# Fitting a helical minibinder to a phytocyanin domain

How does a helical binder grip a surface made of loops and short helices, where greasy side chains lie among polar and charged ones? It has to cover the hydrophobic parts without stranding polar groups away from water. The target here is a phytocyanin domain-containing protein from Apioideae, and the binder has 81 residues. All structures and outcomes are computed, with each change judged from a predicted interface and none measured.

Target: MGQKVAITVPDTAPKQLATPAPVSSSGKDMSDDAVTTHIVGDEFGWSPSSGGASDYKAWASNRIFLVGDVLVFKFVNKLQDVALVPKSAYENCDTKKSAIAVYKTSPATVILNSAGYHYFTTTNPLMCDFGQQLVVNVRGR

Starting binder: MNKEAILEVMLGVGKLFKAKKKSRKEVIKEIDKLLEEGPDLDEEDIEDLKELKKSVKKYSKEDKKEVKKFIKKFLKRHFKR

The predicted pose of the binder on its target:
């Protein structure tokens, strides 16, 4: 009988994990509302490497990117840059003609203004080949 | 070999890969400058620069692999994560 109710209902929450999880609460709510600044590559910065693109893929896989968040790229001025590019240019390291934006002054601060995939590389194809590539999937708030 | 020297070589090799005029000559000139004036070169750097120079002289657009091999060695040795 329907006491399934509510009574224990307070318990009603089925189950939904609902409770603390979604509400947990405290800290979570603050995290979800805050703008996060992501330092690309952490201490290594934005640079080619012998490991290739997998290093920035690993860096990104540990993070959640939300609209309004900020990426900061730290690199060597005059020798390197950052290019926001279409997917096809990203995949082919053919970035100079297709760049949507190029940032030539480090540190480069890029605001993630829209949800979806954003592709970053550099205008030097050799440095792109050696892993100066990053894709982030930006979620809506 | 310092980070800026490696990045300068990579800029030149990138132009070579795009087949820009005189890029082969410019890369060789940069390598020769490092061999003559690079005080931070150890024996392995010197040997690899000489081999890189040889590979750049023979460079073919269809086979970038040899040139990239030496770039990878410099990155592994001097660009640690």
């Amino acid at each position: 009988m329907g006491q399934k109710v509510a009574i224990t209902v307070p318990d009603t929450a089925p189950k939904q994990l609902a409770t603390p999880a979604p509400v947990s609460s405290s800290g979570k709510d603050m995290s979800d509302d805050a703008v996060t600044t992501h330092i690309v590559g952490d201490e290594f910065g934005w640079s080619p490497s012998s490991g290739g693109a997998s290093d920035y893929k690993a860096w990104a896989s540990n993070r959640i990117f939300l609209v309004g968040d900020v990426l900061v790229f730290k690199f060597v001025n005059k020798l390197q840059d950052v290019a926001l590019v279409p997917k096809s240019a990203y995949e082919n390291c053919d970035t100079k003609k297709s760049a949507i934006a190029v940032y030539k002054t480090s540190p480069a601060t890029v605001i993630l203004n829209s949800a979806g995939y954003h592709y970053f590389t550099t205008t030097n194809p050799l440095m792109c080949d050696f892993g100066q590539q990053l894709v982030v999937n930006v979620r809506g708030r | 070999m310092n980070k800026e020297a490696i990045l300068e070589v990579m800029l030149g090799v990138g132009k070579l890969f795009k087949a820009k005029k005189k890029s082969r000559k410019e890369v060789i000139k940069e390598i020769d400058k490092l061999l003559e004036e690079g005080p931070d070169l150890d024996e392995e750097d010197i040997e690899d620069l000489k081999e890189l120079k040889k590979s750049v002289k023979k460079y073919s657009k269809e086979d970038k692999k040899e040139v990239k091999k030496f770039i990878k060695k410099f990155l592994k040795r001097h660009f640690k994560r």

In the starting model, the binder's first helix lies across target P48, L79, L126 and M127, while its fourth runs along target S49, S50, D129 and F130. Each design is compared with the parent sequence, the best so far, which stays in place unless a substitution is carried forward.

## E4D

Binder E4, in the first helix, rests against target L79. Shortening it to aspartate is predicted to be damaging, and the binder is no longer placed reliably. The charge is unchanged, so the loss may reflect shorter reach or aspartate's weaker preference for helices.

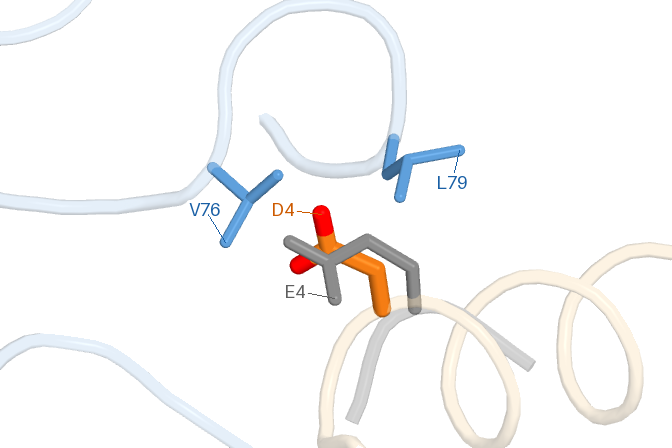
Binder E4D with target V76 and L79; in the close-ups the old side chain is gray, the new one orange and target residues blue. In every panel, a dashed line is a polar contact in that particular model; the text goes by what most predictions agree on, which may be fewer bonds.

## I71L/K80R

Binder I71, in the fourth helix, contacts target F130, while K80 in the tail grazes target F44. Computed binding drops sharply, leaving no dependable pose. Leucine's different branching may fit the ring poorly, but either substitution could be responsible.

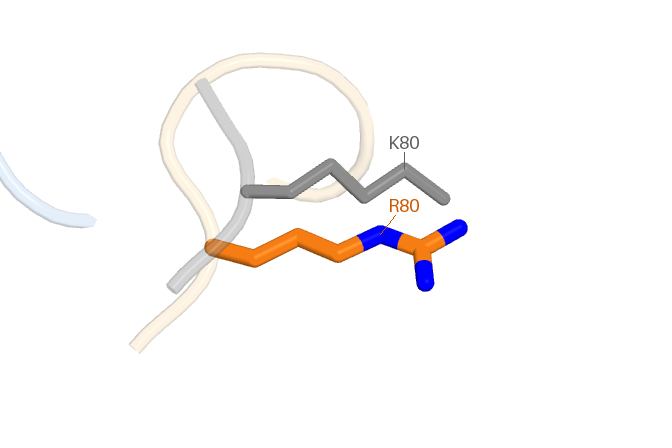
Binder K80R, with no target residue near enough to draw.

## P39E

Binder P39 lies in a loop and has no lasting target contact. Glutamate here is predicted to be very damaging, and the docking becomes uncertain. Contacts do not explain this; proline may help shape the loop.

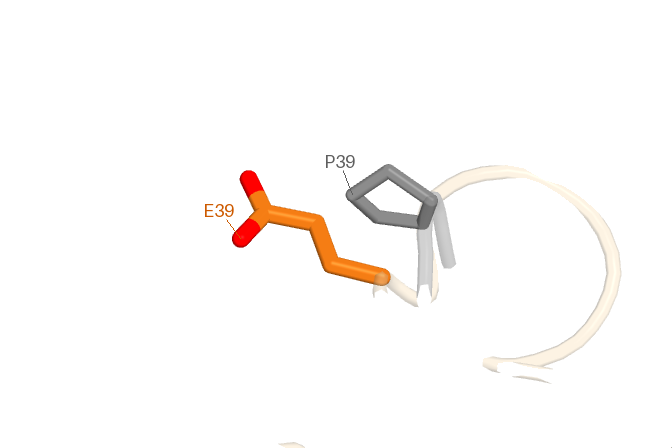
Binder P39E laid onto the earlier design's pose, with no target residue in drawing range.

## L11E/K72H

Binder L11 covers target L79 and M127, and binder K72 lies against target S50 and F130. Computed binding falls steeply, and no convincing complex emerges. A carboxylate on that greasy patch is a plausible cause, though histidine's part cannot be separated.

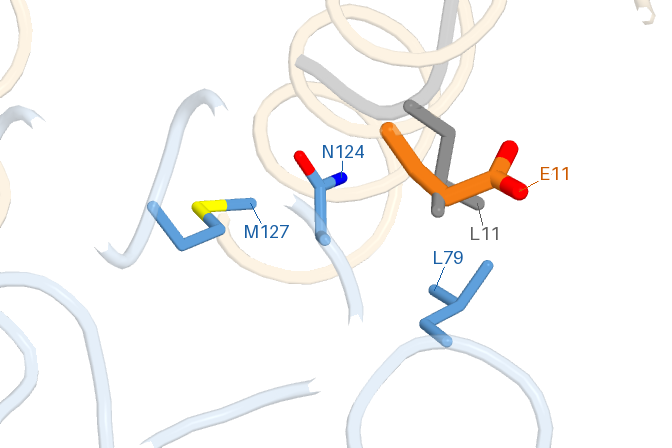
Binder L11E with target L79, N124 and M127.

## M10F/K20Q

Binder M10 nestles among target P48, L126, M127 and F130; the binder's loop residue K20 has no regular partner. The pair is predicted to be damaging, with no clear binding mode. Suspicion falls on the rigid ring replacing a flexible chain, although this design does not isolate it.

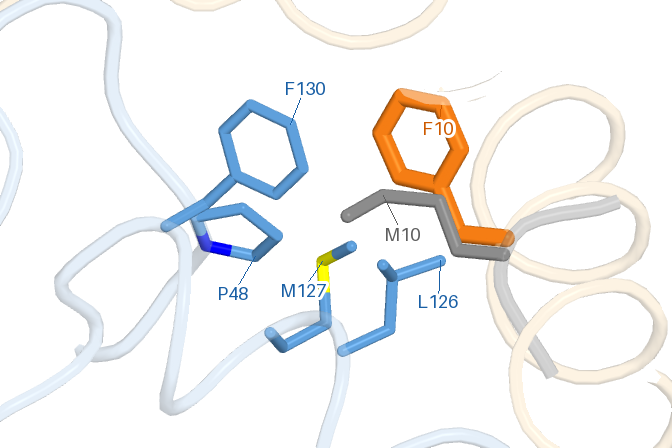
Binder M10F with target P48, L126, M127 and F130.

## M10Y

Tyrosine alone replaces binder M10 in that same hydrophobic cluster. Computed binding goes down a long way, and the model cannot settle on a pose. An aromatic ring probably cannot follow the contours that methionine does.

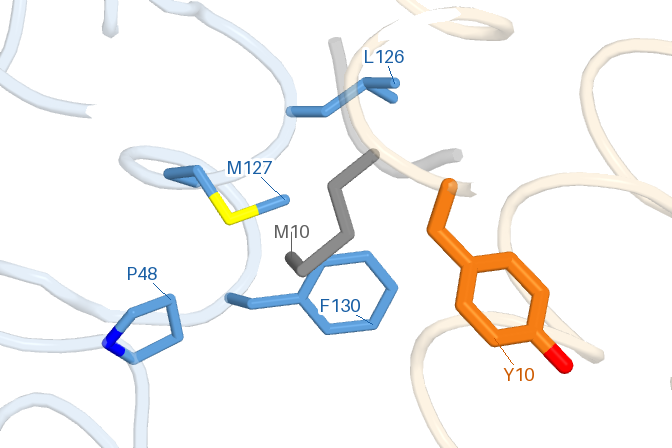
Binder M10Y with target P48, L126, M127 and F130.

## E30N/F79L

Binder E30, in the second helix, stays off the target, while F79 in the tail leans on target S47. This pair is predicted to be advantageous and enters the parent sequence. Binder N30 remains uninvolved, the new leucine brushes target F44, S47, P48 and S49, and binder K3 gains contact with target V76. A smaller side chain may let the tail settle, but neither substitution can claim the credit alone.

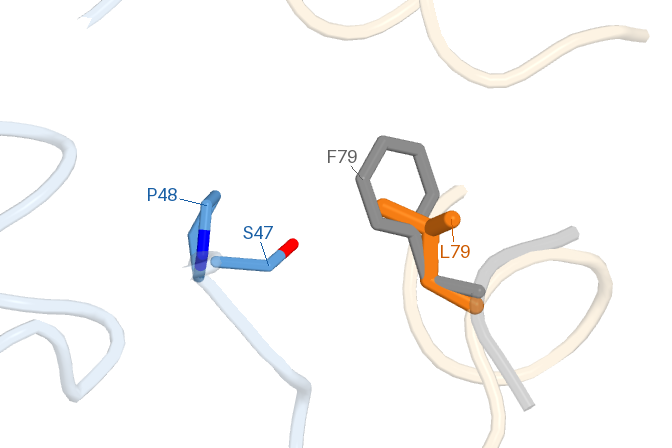
Binder F79L with target S47 and P48.

## G14A

Binder G14, in the first helix, only skims target L126. Adding a methyl group is predicted to be severely damaging. The alanine lightly touches target N124 and L126, and binder R81 loses its salt bridge to target D55. Alanine usually stabilizes helices, so the likelier problem is that even a methyl hinders close approach.

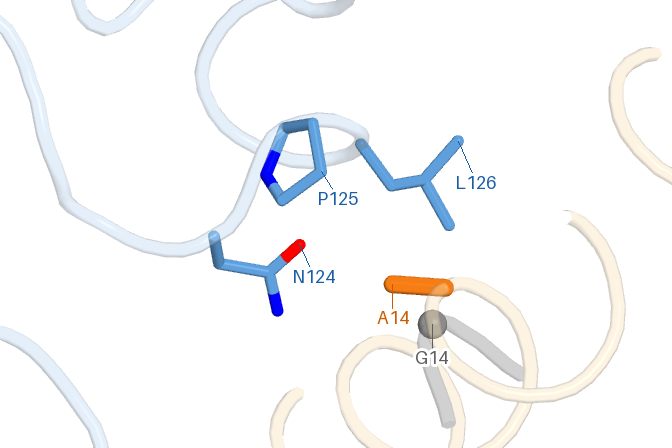
Binder G14A with target N124, P125 and L126.

## M10F

Phenylalanine now comes by itself, replacing the binder methionine amid target P48, L126, M127 and F130. Computed binding plunges, and the placement is unreliable. Since both aromatics fare badly, ring bulk or rigidity is a better explanation than tyrosine's hydroxyl.

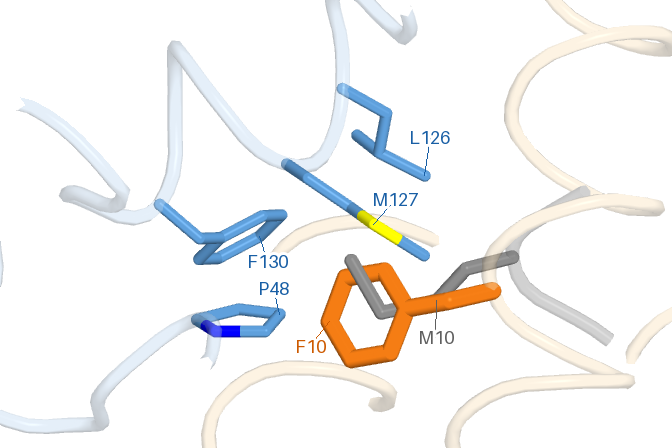
Binder M10F among target P48, L126, M127 and F130.

## K18T/L75Y

Binder K18 reaches target P125, and binder L75 sits against target P48, S49, S50 and F130. The combination is predicted to be very damaging and yields no trustworthy complex. Threonine may be too short, tyrosine too large, or both.

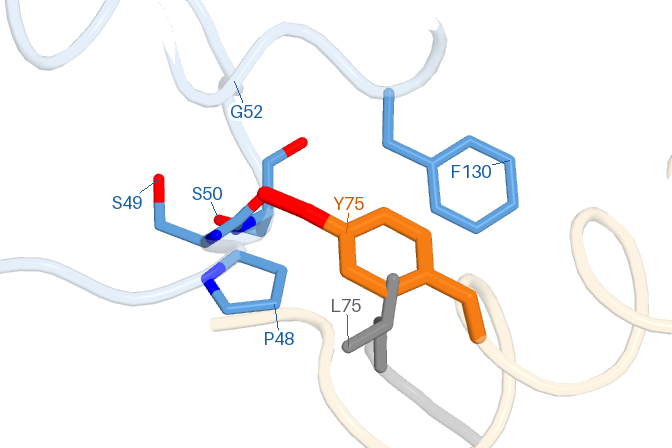
Binder L75Y with target P48, S49, S50, G52 and F130.

## N2D

Binder N2 precedes the first helix and has no persistent target contact. With aspartate, computed binding goes up, and the substitution is carried forward. D2 also stays clear of the target, but binder K18 gains a hydrogen bond to the target T123 backbone. Binder K68 now packs against target D129 and binder I71 against target L126, while binder K3 comes away from target V76. The benefit looks indirect, perhaps from a negative charge stabilizing the start of the helix.

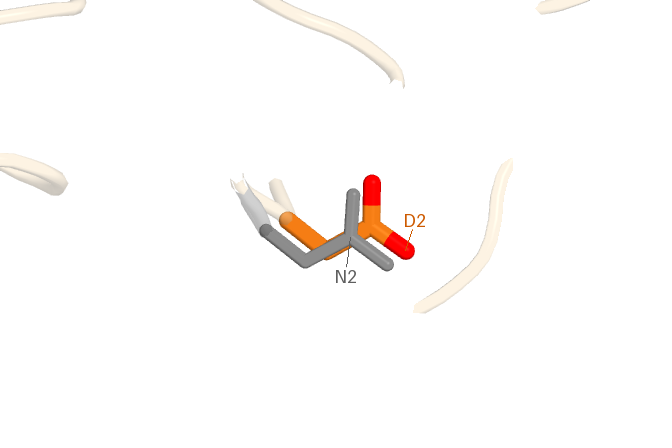
Binder N2D, with no target residue close enough to show.

## K3H

At the start of the first helix, binder K3 just reaches target S47 and V76. Histidine is predicted to be damaging. It keeps only the faint contact with target S47, and binder R81 lifts off target F44 and D55. The contacts do not explain why that distant residue responds.

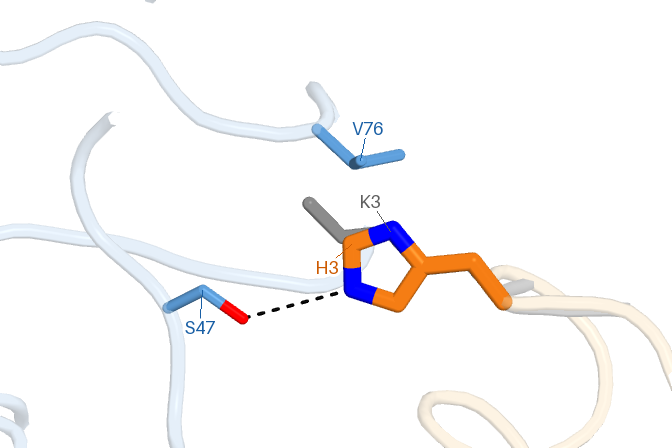
Binder K3H with target S47 and V76.

## L75F

In the current parent sequence, binder L75 meets target S49, S50 and F130. Computed binding goes down heavily with phenylalanine. The ring lies on target L126 and F130, and the interface rearranges. Binder K72 picks up target L126 and a salt bridge to target D129, and binder L79 meets target P48. Binder K68 loses its packing against target L126 and D129, as does binder L7 against target M127. The ring probably forces a poorer seating, consistent with the earlier tyrosine design.

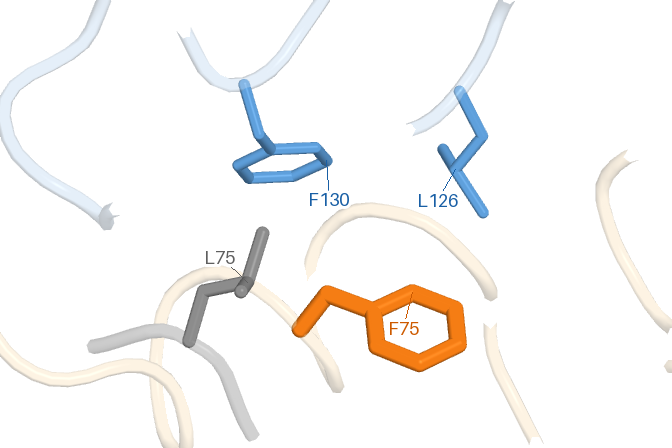
Binder L75F with target L126 and F130, the old binder laid onto the new pose.

## L11F/F17M

Binder L11 now makes glancing contact with target K78, L79, N124 and M127, while binder F17 rests on target L126. The substitutions are predicted to be strongly damaging, with no well-defined pose. Both remain hydrophobic, which suggests that shape matters at one or both positions.

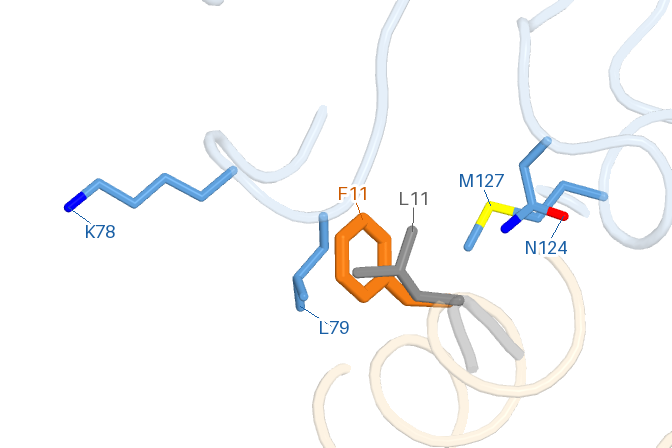
Binder L11F with target K78, L79, N124 and M127.

## L11E/F17L

The same binder residues change: L11 near target L79 and M127, and F17 on target L126. Computed binding again falls far, and the docking is unresolved. Every design replacing L11 suffers, hinting that leucine suits the spot, but each carries a second substitution.

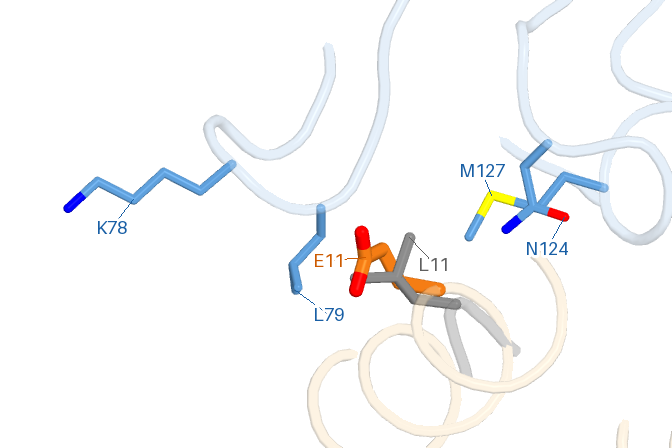
Binder L11E with target K78, L79, N124 and M127.

## K76V

Binder K76, in the fourth helix, lies against target S50. Valine is predicted to be advantageous and joins the parent sequence. It keeps that contact, although binder R81 loses its salt bridge to target D55. A compact side chain may sit against the serine more easily than a long, charged one. The lost bridge is apparently dispensable, so it is unlikely to explain the G14A result alone.

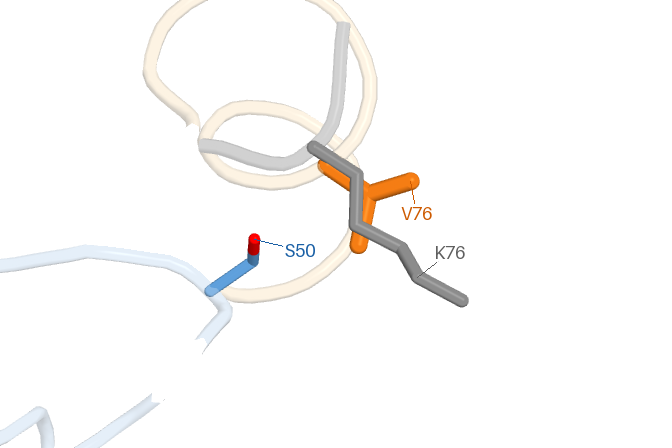
Binder K76V with target S50.

## S55N

Binder S55, in the third helix, has no stable contact with the target. With asparagine, computed binding goes down markedly. N55 makes no steady contact either, yet binder F17 loses its hold on target L126. A shift in the binder's own packing is possible, but the cause is unclear.

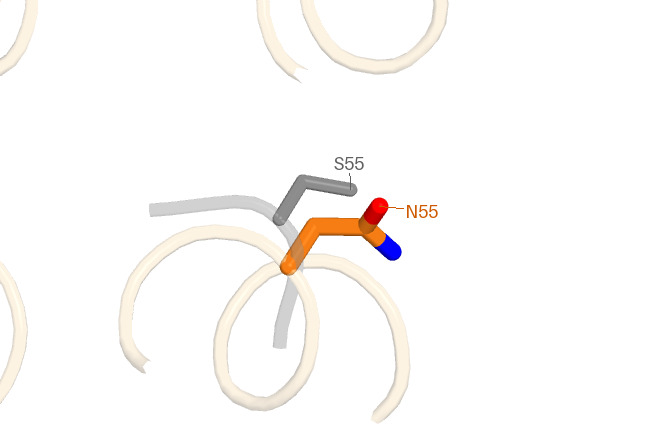
Binder S55N, with no target residue near enough to draw.

## E4D

In this parent sequence, binder E4 contacts both target V76 and L79. Aspartate is predicted to be highly damaging, and the pose is again indeterminate. The repeated loss suggests that glutamate contributes more than charge, probably packing through its extra methylene.

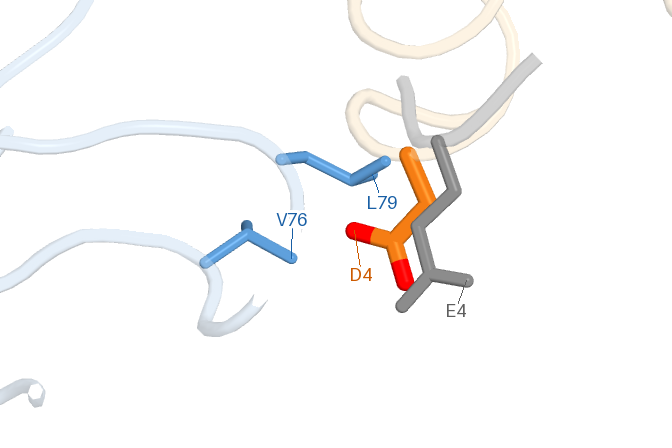
Binder E4D beside target V76 and L79.

## L7F

Binder L7, in the first helix, is surrounded by target P48, V76, L79, Q80 and M127. Computed binding collapses, and no credible placement remains. Such an enclosed spot likely has no room for a ring.

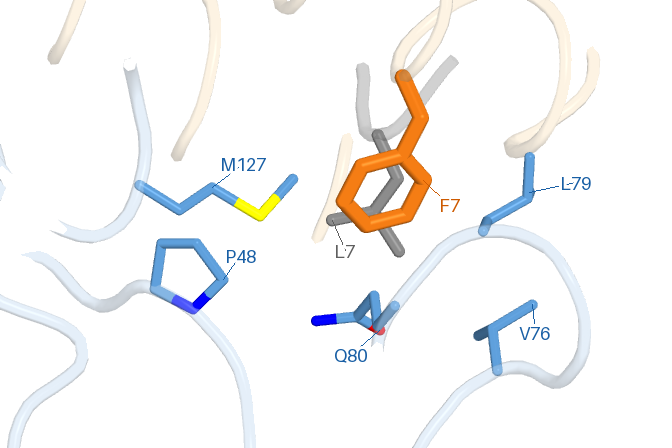
Binder L7F with target P48, V76, L79, Q80 and M127.

## What the target asks of a binder

The best design carries N2D/E30N/K76V/F79L. Its computed binding is far above that of the start, and its interface is confidently modelled.

Final binder: MDKEAILEVMLGVGKLFKAKKKSRKEVIKNIDKLLEEGPDLDEEDIEDLKELKKSVKKYSKEDKKEVKKFIKKFLVRHLKR

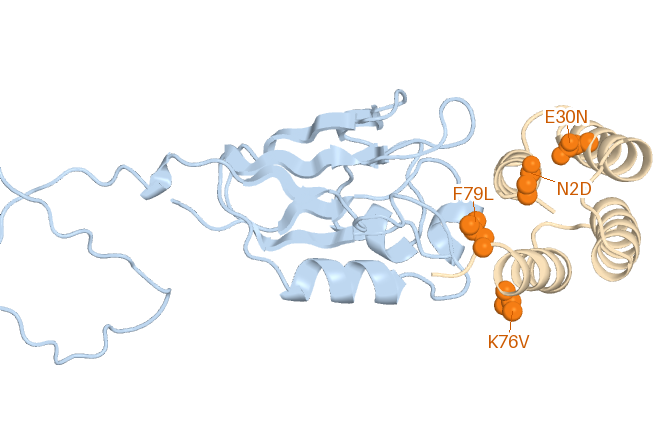
The whole final complex, with the target pale blue, the binder pale orange and the side chains that differ from the start as orange spheres.

The predictions favor a closely fitted aliphatic center: binder L7 among target P48, V76, L79 and M127; binder M10 against target P48, L126, M127 and F130; and binder L75 between the target serines and F130. They also favor tiny G14 opposite target L126 and the full length of E4 over target V76 and L79. Binder L11, F17 and I71 extend the hydrophobic contact, though their replacements are tested only in pairs.

At the rim, the preferred model has compact binder V76 against target S50 and a salt bridge from binder K68 to target D129. Binder K18 and R81 hydrogen-bond to the backbone of target T123 and G41, respectively.

The predictions argue against aromatic rings at binder positions 7, 10 and 75, a methyl at 14, aspartate at 4, histidine at 3 and probably charge at 11. Away from the interface, they favor binder D2, P39 and S55, so a position without target contacts is not necessarily free to change.